# Fitting a minibinder to a bacterial M24 peptidase domain

We start with an 87-residue minibinder that rests its second and third helices against a patch of loops and strands. Its target is a bacterial peptidase M24 domain-containing protein, of which we may be seeing just one domain.

The target: MVSFGKVSNELRHKQEAVCRVDTVLNLASTPGTPLSEVLQQGIEQYALEGFSDEWHHHHQGGLTGYEGRDVRATPDAPDLIQAPDAVAWNPSITGVKSEDTFLVRDKGVENLTLSEDWPQITSSTSLGTLARPDILER

The starting binder: HHHLSLRGLNEKERKKVLKELIKKAEELLKRLKENPNDEKTREEIREELREYFTVFVGDVVRNETPESKRLFKEFIKVYKEIKLILS

Predicted complex (target, then binder):
């Protein structure tokens, strides 16, 4: 995300919150887990952040790739994540969003879209920690 | 709409296709900079870019070689610049 001028405390708080939702979605994306269960954990994180209604405004992402593995997560989605799959979660809170594409491994996830020239924030959650893109001030 | 696939290609052939897609992505960036507010142009670029992105992701998922990851990183630099303008 790019901001022209000083980042407000509200915008910074929202960015940190959406990055923690994003972190949960990616870290819960483990082999054998249904997309519906990953989505449910993300929804629970939205509520923990104080933004419980925001997940309704847009789809949250899901499996990405080719040849039938491009699957959007819904509360009912039974599709099982496998290794190797790619996931692209795009949670948003009004005014901010966080999105990268991760490769699902037997153990953990690998960020395929990481930009070394972009500011990073450490997002820590109950499932673990990921480096997520921060707001770029201009 | 033309769908791109790397199915059946050897490593050398995939590398050639992926390098061409990077050049095409650079052309998309140029088109976008020339017509940044034209909604038809923006939508066409979104669709082409999504298609290229899917091919790169598929290559990494199925082949997982240092070369596939290197080419993906090269593509991602252009991809993110385009996404910034489209946002």
């Amino acid at each position: 995300m790019v901001s022209f001028g000083k980042v407000s405390n509200e915008l910074r708080h929202k960015q940190e919150a959406v990055c923690r939702v994003d972190t949960v979605l990616n870290l819960a994306s483990t082999p054998g887990t249904p997309l519906s269960e990953v989505l449910q954990q993300g929804i629970e994180q939205y509520a923990l952040e104080g933004f419980s209604d925001e997940w309704h405004h847009h789809h949250q992402g899901g499996l990405t790739g080719y040849e039938g593995r491009d699957v959007r997560a819904t509360p009912d989605a039974p599709d099982l994540i496998q290794a190797p799959d790619a996931v692209a979660w795009n949670p948003s809170i009004t005014g901010v969003k966080s999105e990268d594409t991760f490769l699902v491994r037997d153990k953990g996830v690998e960020n395929l879209t990481l930009s070394e020239d972009w500011p990073q924030i450490t997002s820590s959650t109950s499932l673990g920690t990921l480096a997520r893109p921060d707001i770029l001030e201009r | 709409h033309h769908h791109l696939s790397l199915r059946g290609l050897n490593e050398k052939e995939r590398k050639k296709v992926l390098k061409e897609l990077i050049k095409k992505a650079e052309e998309l960036l140029k088109r976008l900079k020339e017509n940044p507010n034209d909604e038809k142009t923006r939508e066409e670029i979104r669709e082409e870019l999504r298609e290229y992105f899917t091919v790169f992701v598929g290559d990494v998922v199925r082949n997982e070689t240092p070369e596939s990851k290197r080419l993906f990183k090269e593509f991602i630099k252009v991809y993110k610049e385009i996404k910034l303008i489209l946002s």

Along binder helix 2, F53 lies against target T101 and T113, T54 and V57 meet target G65, and V60, V61 and R62 rest on target L112, P84 and Y66, respectively. From helix 3, F72, I76 and K80 gather around target T113. Salt bridges join binder R7, E64, K69 and K80 to target E67, R105, E110 and D100, in that order.

All the structures and outcomes here are computed predictions, with nothing measured at the bench. Each step mutates the best binder so far, which we call the parent sequence.

## Step 1: G58F/F72M

Consider G58F/F72M. In helix 2, G58 grazes target Y66, while F72 in helix 3 covers target L112 and T113. Predicted affinity stays about level, so we keep the parent sequence.

F58 now leans on target Y66, but binder R62 loses its contact there, and M72 keeps only target L112. The gains and losses may simply cancel.

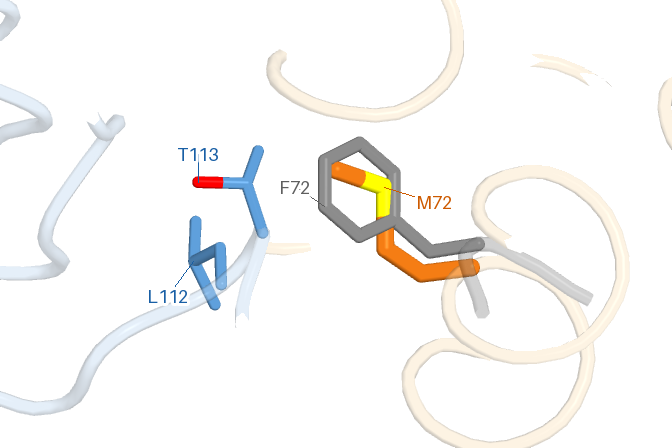
F72M beside target L112 and T113, with the old side chain gray, the new one orange and target residues blue. Only one of the repeated predictions is pictured each time, with dashes for its possible hydrogen bonds; the text follows the consensus of the predictions, so the two can differ.

## Step 2: T54N/F72M

Now F72M, at the same spot over target L112 and T113, is paired with T54N, where the threonine rests on target G65. The computed verdict is beneficial, and both mutations enter the parent sequence.

N54 brushes target T64, G65, Y66 and D70, and M72 just reaches target L112. An amide may suit that polar loop, but such light contacts explain little, and neither mutation is tested alone.

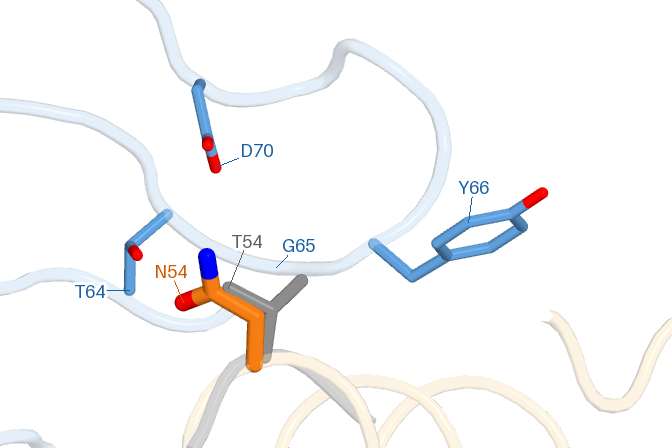
T54N with target T64, G65, Y66 and D70.

## Step 3: H3Y/S5I/V61N

In the binder's opening loop, H3 has no lasting partner and S5 touches target Y66. V61 sits against target P84, D85 and A86. Our model estimates that H3Y/S5I/V61N greatly diminishes binding, so we leave it behind.

The variant cannot be placed reliably. Perhaps asparagine is too polar for the valine's niche, though the loop mutations could contribute.

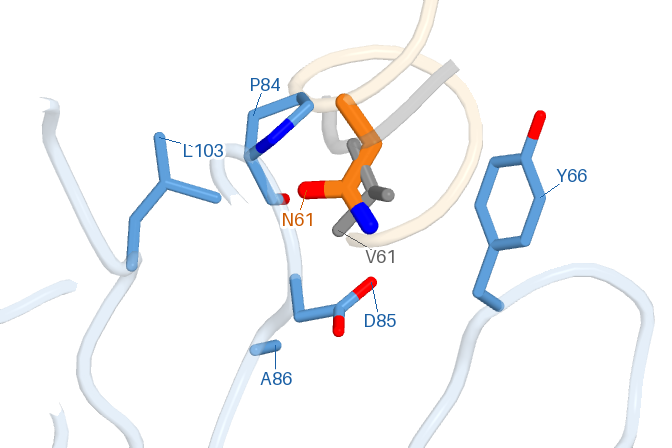
V61N among target Y66, P84, D85, A86 and L103.

## Step 4: K69E/K80D

Here we reverse two charges on helix 3. K69 pairs with target E110, close to the positive target R105. K80 bridges to target D100, hydrogen-bonds to the backbone of target T113 and lies along target T113 and S115. K69E/K80D gives a predicted loss of affinity, and the parent sequence stands.

E69 trades one repulsion for another, pairing with target R105 while facing target E110. D80 offers only a hydrogen bond to target S115, so the likely cost is the long lysine's network at position 80.

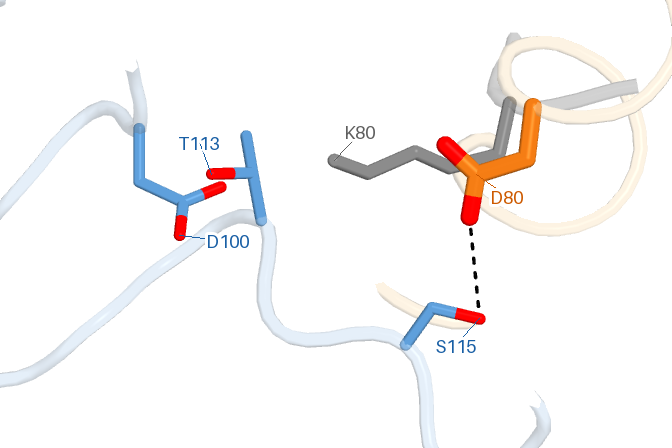
K80D with target D100, T113 and S115.

## Step 5: G58Y/V61F

Next come aromatic rings at G58, which skims target Y66, and V61, which meets target P84, D85 and A86. With G58Y/V61F applied, binding is expected to fall sharply, and we keep neither mutation.

No dependable pose emerges. Since a ring at position 58 is tolerated in step 1, crowding at 61 is the stronger suspect.

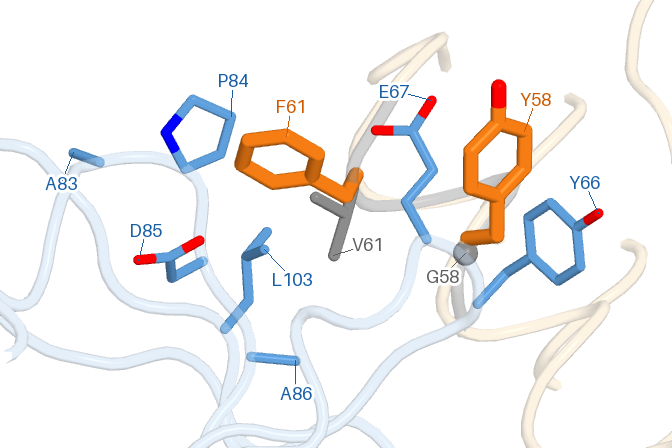
V61F and G58Y laid onto the earlier design's pose, with target Y66, E67, A83, P84, D85, A86 and L103.

## Step 6: S5F/R62N/I76M

S5 rests on target Y66, R62 just reaches target E67, and I76 sits on target T113. In the prediction, S5F/R62N/I76M underperforms the parent sequence and is dropped.

F5 finds no stable partner, N62 hydrogen-bonds to target Y66, and M76 stays on target T113. But notice binder K80, a helical turn away: it loses its bridge to target D100 and its packing against target T113. The longer methionine may be displacing it.

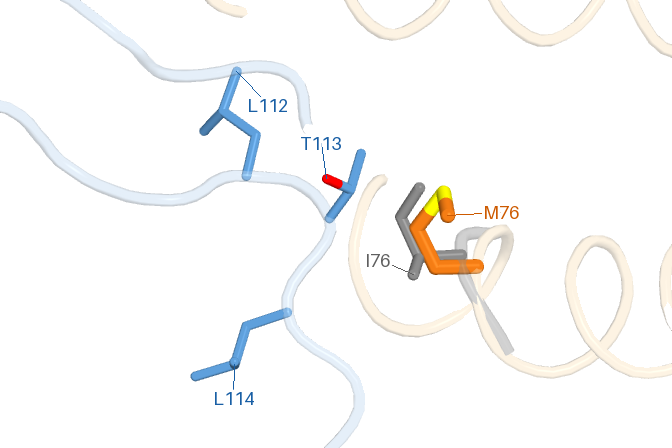
I76M beside target L112, T113 and L114.

## Step 7: F53E/N54E/K80R

Consider F53E/N54E/K80R. F53 covers target T101 and T113, N54 brushes the target loop around G65, and K80 pairs with target D100. Predicted affinity is far lower, so the parent sequence remains.

We get no trustworthy arrangement to inspect. Plausibly, two new carboxylates are unwelcome on a surface carrying target D70 and D100, although arginine may also fit poorly.

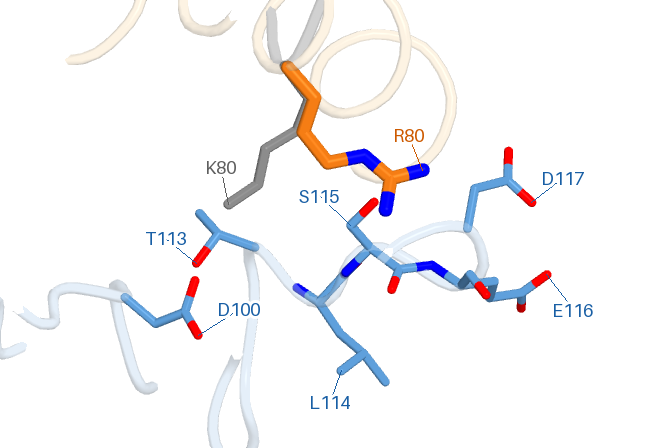
K80R laid onto the earlier design's pose, with target D100, T113, L114, S115, E116 and D117.

## Step 8: V57H/R62Y

Both mutations in V57H/R62Y fall on helix 2, where V57 contacts target T101 and R62 grazes target E67. The computed verdict is strongly detrimental, and we discard the pair.

The binder's position becomes uncertain. A polar ring may not fit where the compact valine sits, but we cannot separate that from losing the arginine.

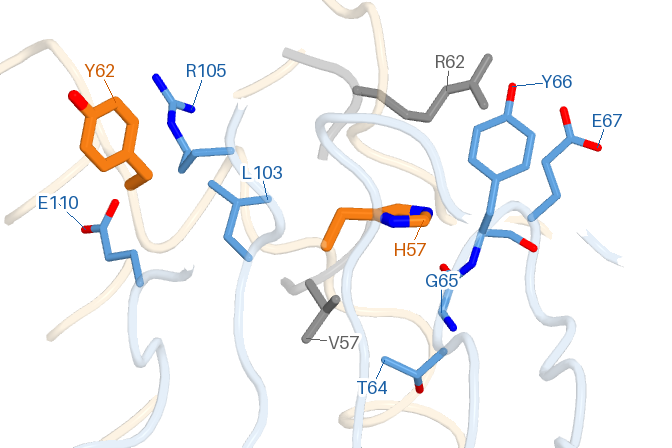
V57H and R62Y with target T64, G65, Y66, E67, L103, R105 and E110.

## Step 9: K69H/L84Q

Back on helix 3, K69 sits between target R105 and E110, and L84 touches target V2. Our model estimates that K69H/L84Q weakens binding, so neither mutation is kept.

H69 hydrogen-bonds to target E110 in place of the salt bridge, while Q84 makes no lasting contact. Giving up a hydrophobic contact near the helix end is one plausible cost.

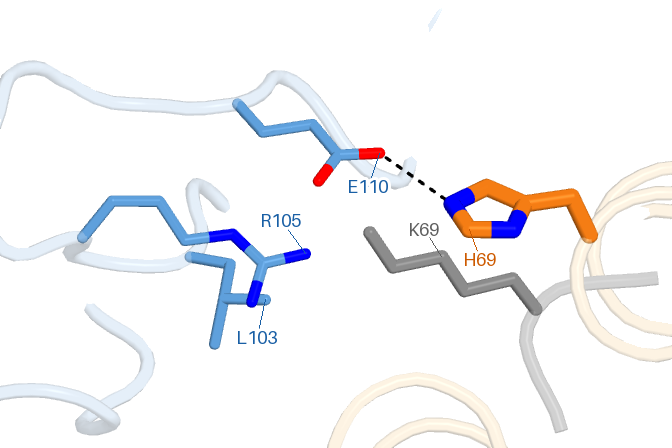
K69H with target L103, R105 and E110.

## Step 10: L4V/F53T/V57Y

L4 has no regular partner, F53 lies on target T101 and T113, and V57 shares target T101. For L4V/F53T/V57Y, the prediction is a large loss of affinity, and we stay with the parent sequence.

There is no convincing pose. Shrinking one side chain while enlarging its neighbor a turn away could spoil the face that helix 2 presents.

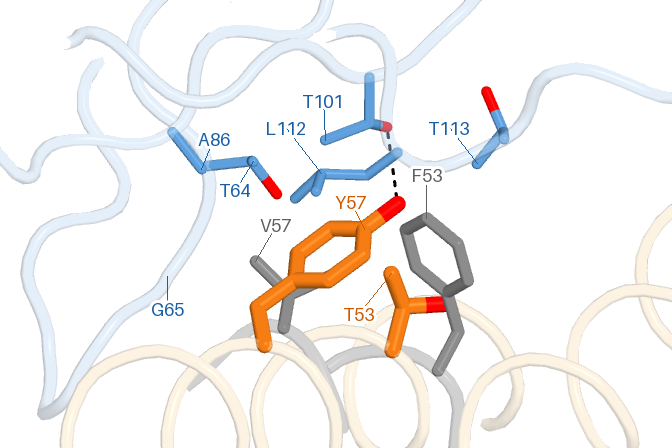
V57Y and F53T with target T64, G65, A86, T101, L112 and T113.

## Step 11: V61M/R62L

Take two neighbors: V61, against target P84, D85 and A86, and R62, lightly touching target E67. With V61M/R62L applied, modelled binding is greatly reduced, and we set the variant aside.

Its placement is unresolved. Methionine keeps position 61 hydrophobic, so valine's short, branched shape may be what matters, with the caveat that a positive charge also disappears.

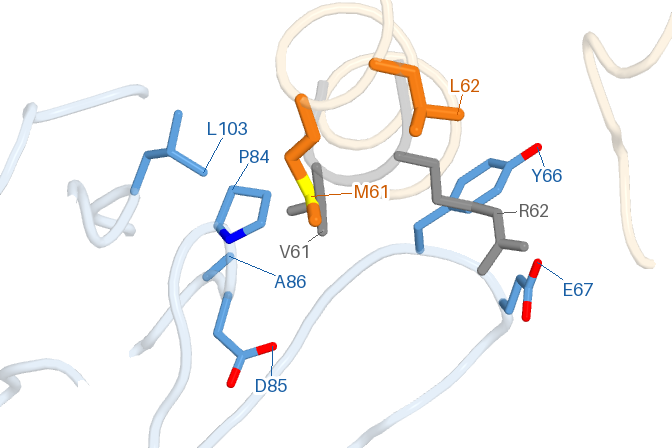
V61M and R62L with target Y66, E67, P84, D85, A86 and L103.

## Step 12: F53H/K69F/E81L

F53 rests on target T101 and T113, K69 bridges to target E110 beside target R105, and E81 has no consistent contact. F53H/K69F/E81L is predicted to outperform the parent sequence, and all three mutations go forward.

H53 keeps a ring on target T101 and adds a hydrogen bond to it. F69 settles onto target L103 and L112, while L81 stays unengaged. Elsewhere, binder N54 gains a hydrogen bond to target T64, and binder K80 slips off target S115. Position 69 may do better on the leucines than among mixed charges, but the credit belongs to the set.

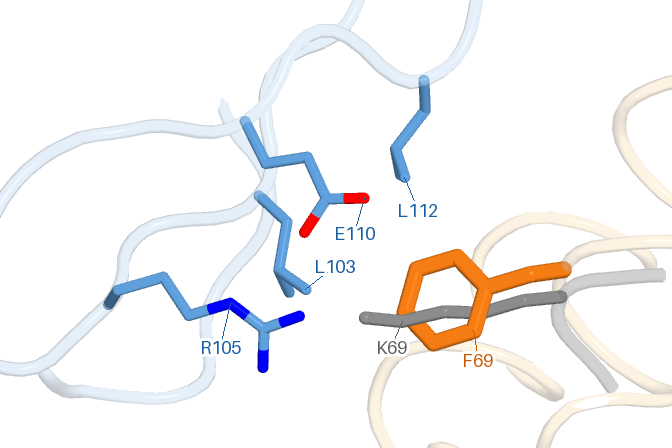
K69F with target L103, R105, E110 and L112.

## Step 13: N54D/E64Q/E67M

Consider N54D/E64Q/E67M. N54 hydrogen-bonds to target T64 and lies on target G65, E64 pairs with target R105, and the binder's own E67 has no steady partner. Expected affinity drops steeply, so the parent sequence is unchanged.

Without a reliable pose, we can only infer: aspartate loses the amide's hydrogen-bond donor and brings negative charge near target D70, while Q64 cannot form a salt bridge.

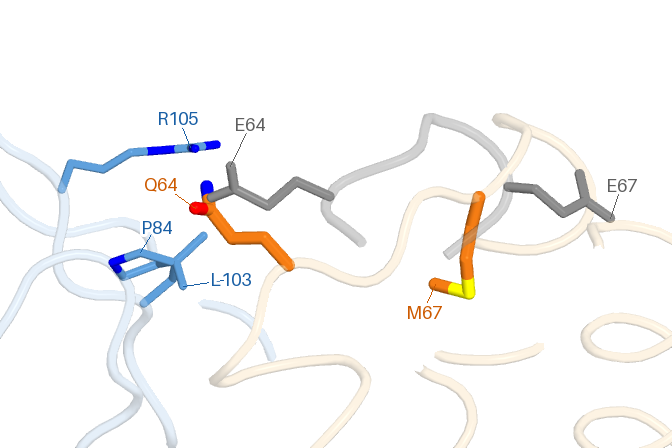
Binder E64Q and E67M laid onto the earlier design's pose, with target P84, L103 and R105.

## Step 14: N54Y/E64V

N54Y/E64V revisits the asparagine on target T64 and G65 and the glutamate paired with target R105. The computed verdict is severely detrimental, and nothing carries over.

The binder finds no clear seat. Tyrosine may be too large so close to the target's loop, though this step and the previous one also share the loss of binder E64.

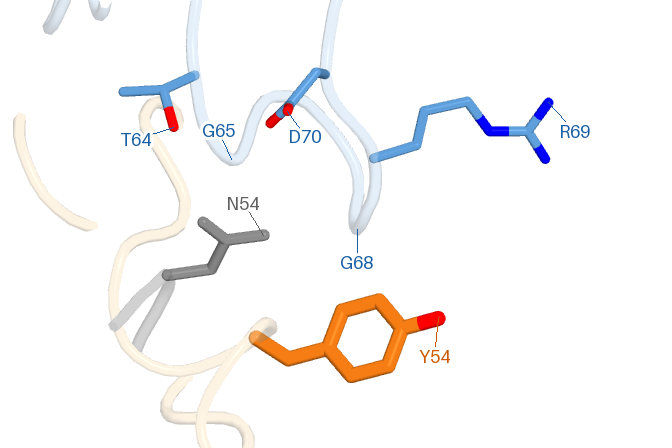
N54Y with target T64, G65, G68, R69 and D70.

## Step 15: V61F/K80R

V61 now touches target P84 and D85, and K80 holds target D100 and T113. Our model estimates that V61F/K80R cuts binding drastically, so we keep the parent sequence.

The pose is too uncertain to read. Phenylalanine may crowd its site, and arginine's broad tip may miss the lysine's geometry. Both have appeared in other poorly ranked variants, but never alone.

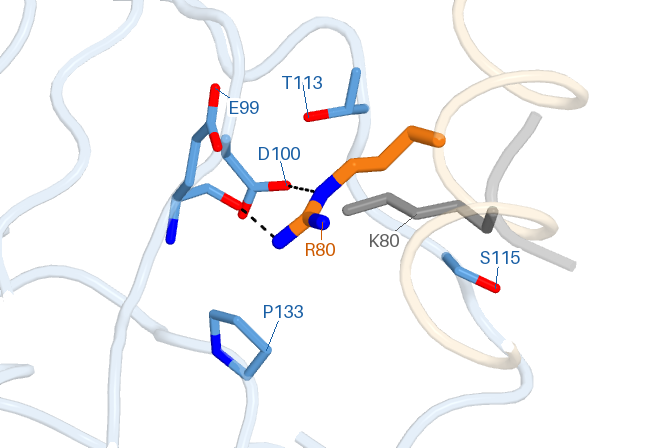
K80R with target E99, D100, T113, S115 and P133.

## Step 16: R62F/I76Y

R62 currently lies along target Y66, and I76 contacts target T113 and L114. R62F/I76Y is predicted to fall far short of the parent sequence, and we pass on it.

F62 retains target Y66, while Y76 retains only target T113. As in step 6, binder K80 loses its bridge to target D100, suggesting that a longer side chain at 76 disturbs it.

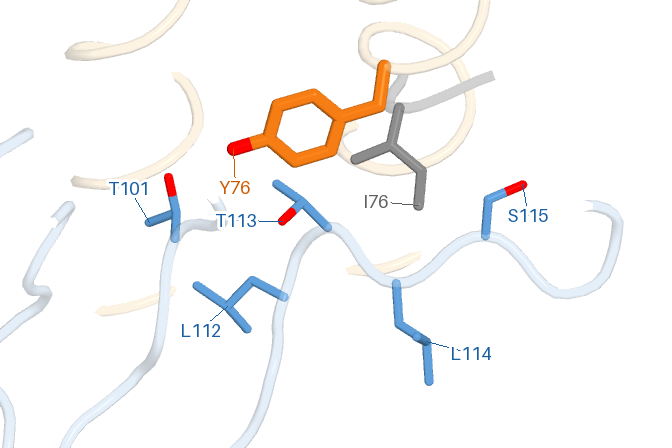
I76Y with target T101, L112, T113, L114 and S115.

## Step 17: I76V/L84F

Here we shorten I76, on target T113 and L114, and enlarge L84, on target V2 and W118. With I76V/L84F applied, predicted binding is enhanced, and this becomes the parent sequence.

V76 keeps target T113, F84 spans target V2, W118 and R138, and binder K80 regains target S115. Valine may leave the lysine more room while the ring covers a broader patch; either or both could account for the gain.

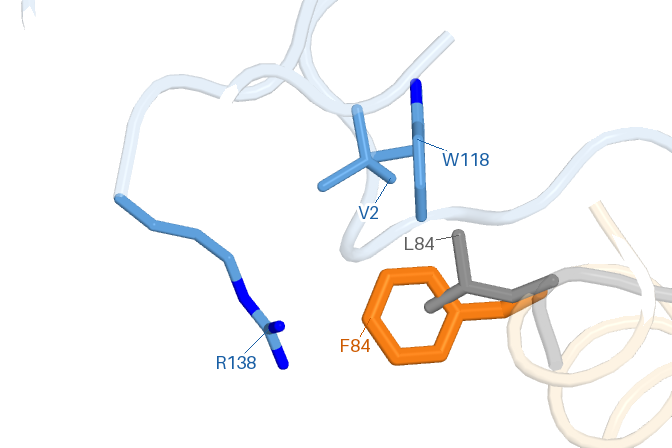
L84F with target V2, W118 and R138.

## Step 18: V60I/K83R

V60I/K83R makes conservative swaps at V60, on target L112, and K83, paired with target E99. In the prediction it roughly matches the parent sequence, which we retain.

I60 adds target L103, but binder V61 lets go of target D85. R83 keeps the salt bridge while approaching the positive target K97. These trades probably offset each other.

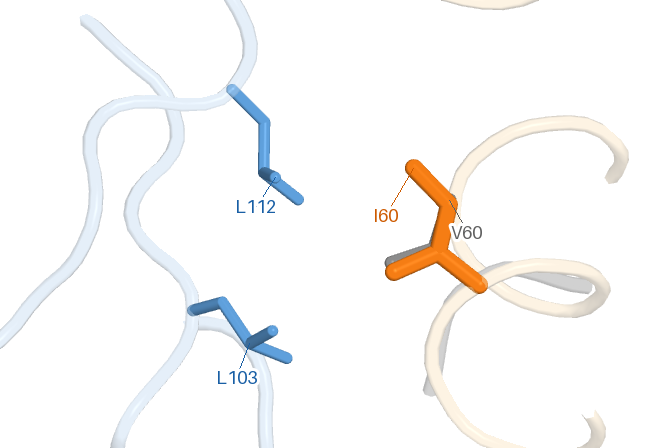
V60I beside target L103 and L112.

## What this target wants

Our best design comes from step 17 and carries F53H/T54N/K69F/F72M/I76V/E81L/L84F. It is predicted to bind far better than the start, with a confidently modelled interface.

Its sequence: HHHLSLRGLNEKERKKVLKELIKKAEELLKRLKENPNDEKTREEIREELREYHNVFVGDVVRNETPESFRLMKEFVKVYKLIKFILS

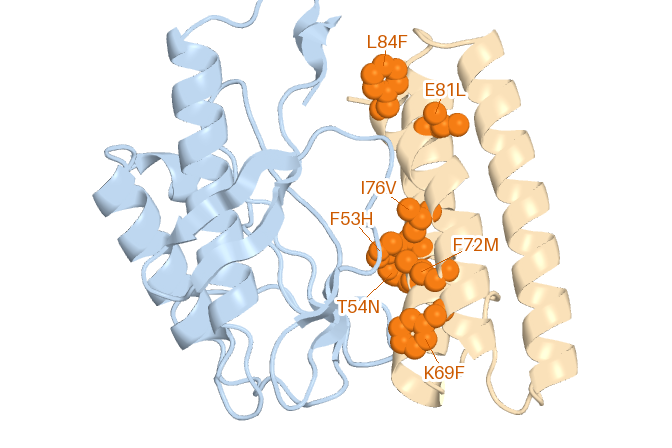
The whole final complex, with the target pale blue, the binder pale orange and side chains that differ from the start as orange spheres.

Because the mutations come in groups, our lessons are inferences. On binder helix 2, the predictions favor hydrogen bonding beside compact hydrophobic residues: histidine at 53 for target T101, asparagine at 54 for target T64 and D70, and valines at 57 and 61. Position 60 accepts valine or isoleucine. Arginine at 62 ends up engaging target Y66 and E67.

On helix 3, they favor aromatic rings at 69, over target L103 and L112, and at 84, against target V2, W118 and R138. Between them, a small branched residue at 76 accompanies lysine at 80, which holds target D100 and the backbone of target T113. Around this core, binder R7, R50, K73 and K83 complement the target's acidic E67, D70, E116 and E99.

Finally, the predictions argue against bulk at binder positions 57, 61 and 76, acids or a large ring at 54, and giving up the ring at 53. Every variant replacing binder V61, R62, E64 or K80 is predicted to bind less well, so those are the residues to change most cautiously.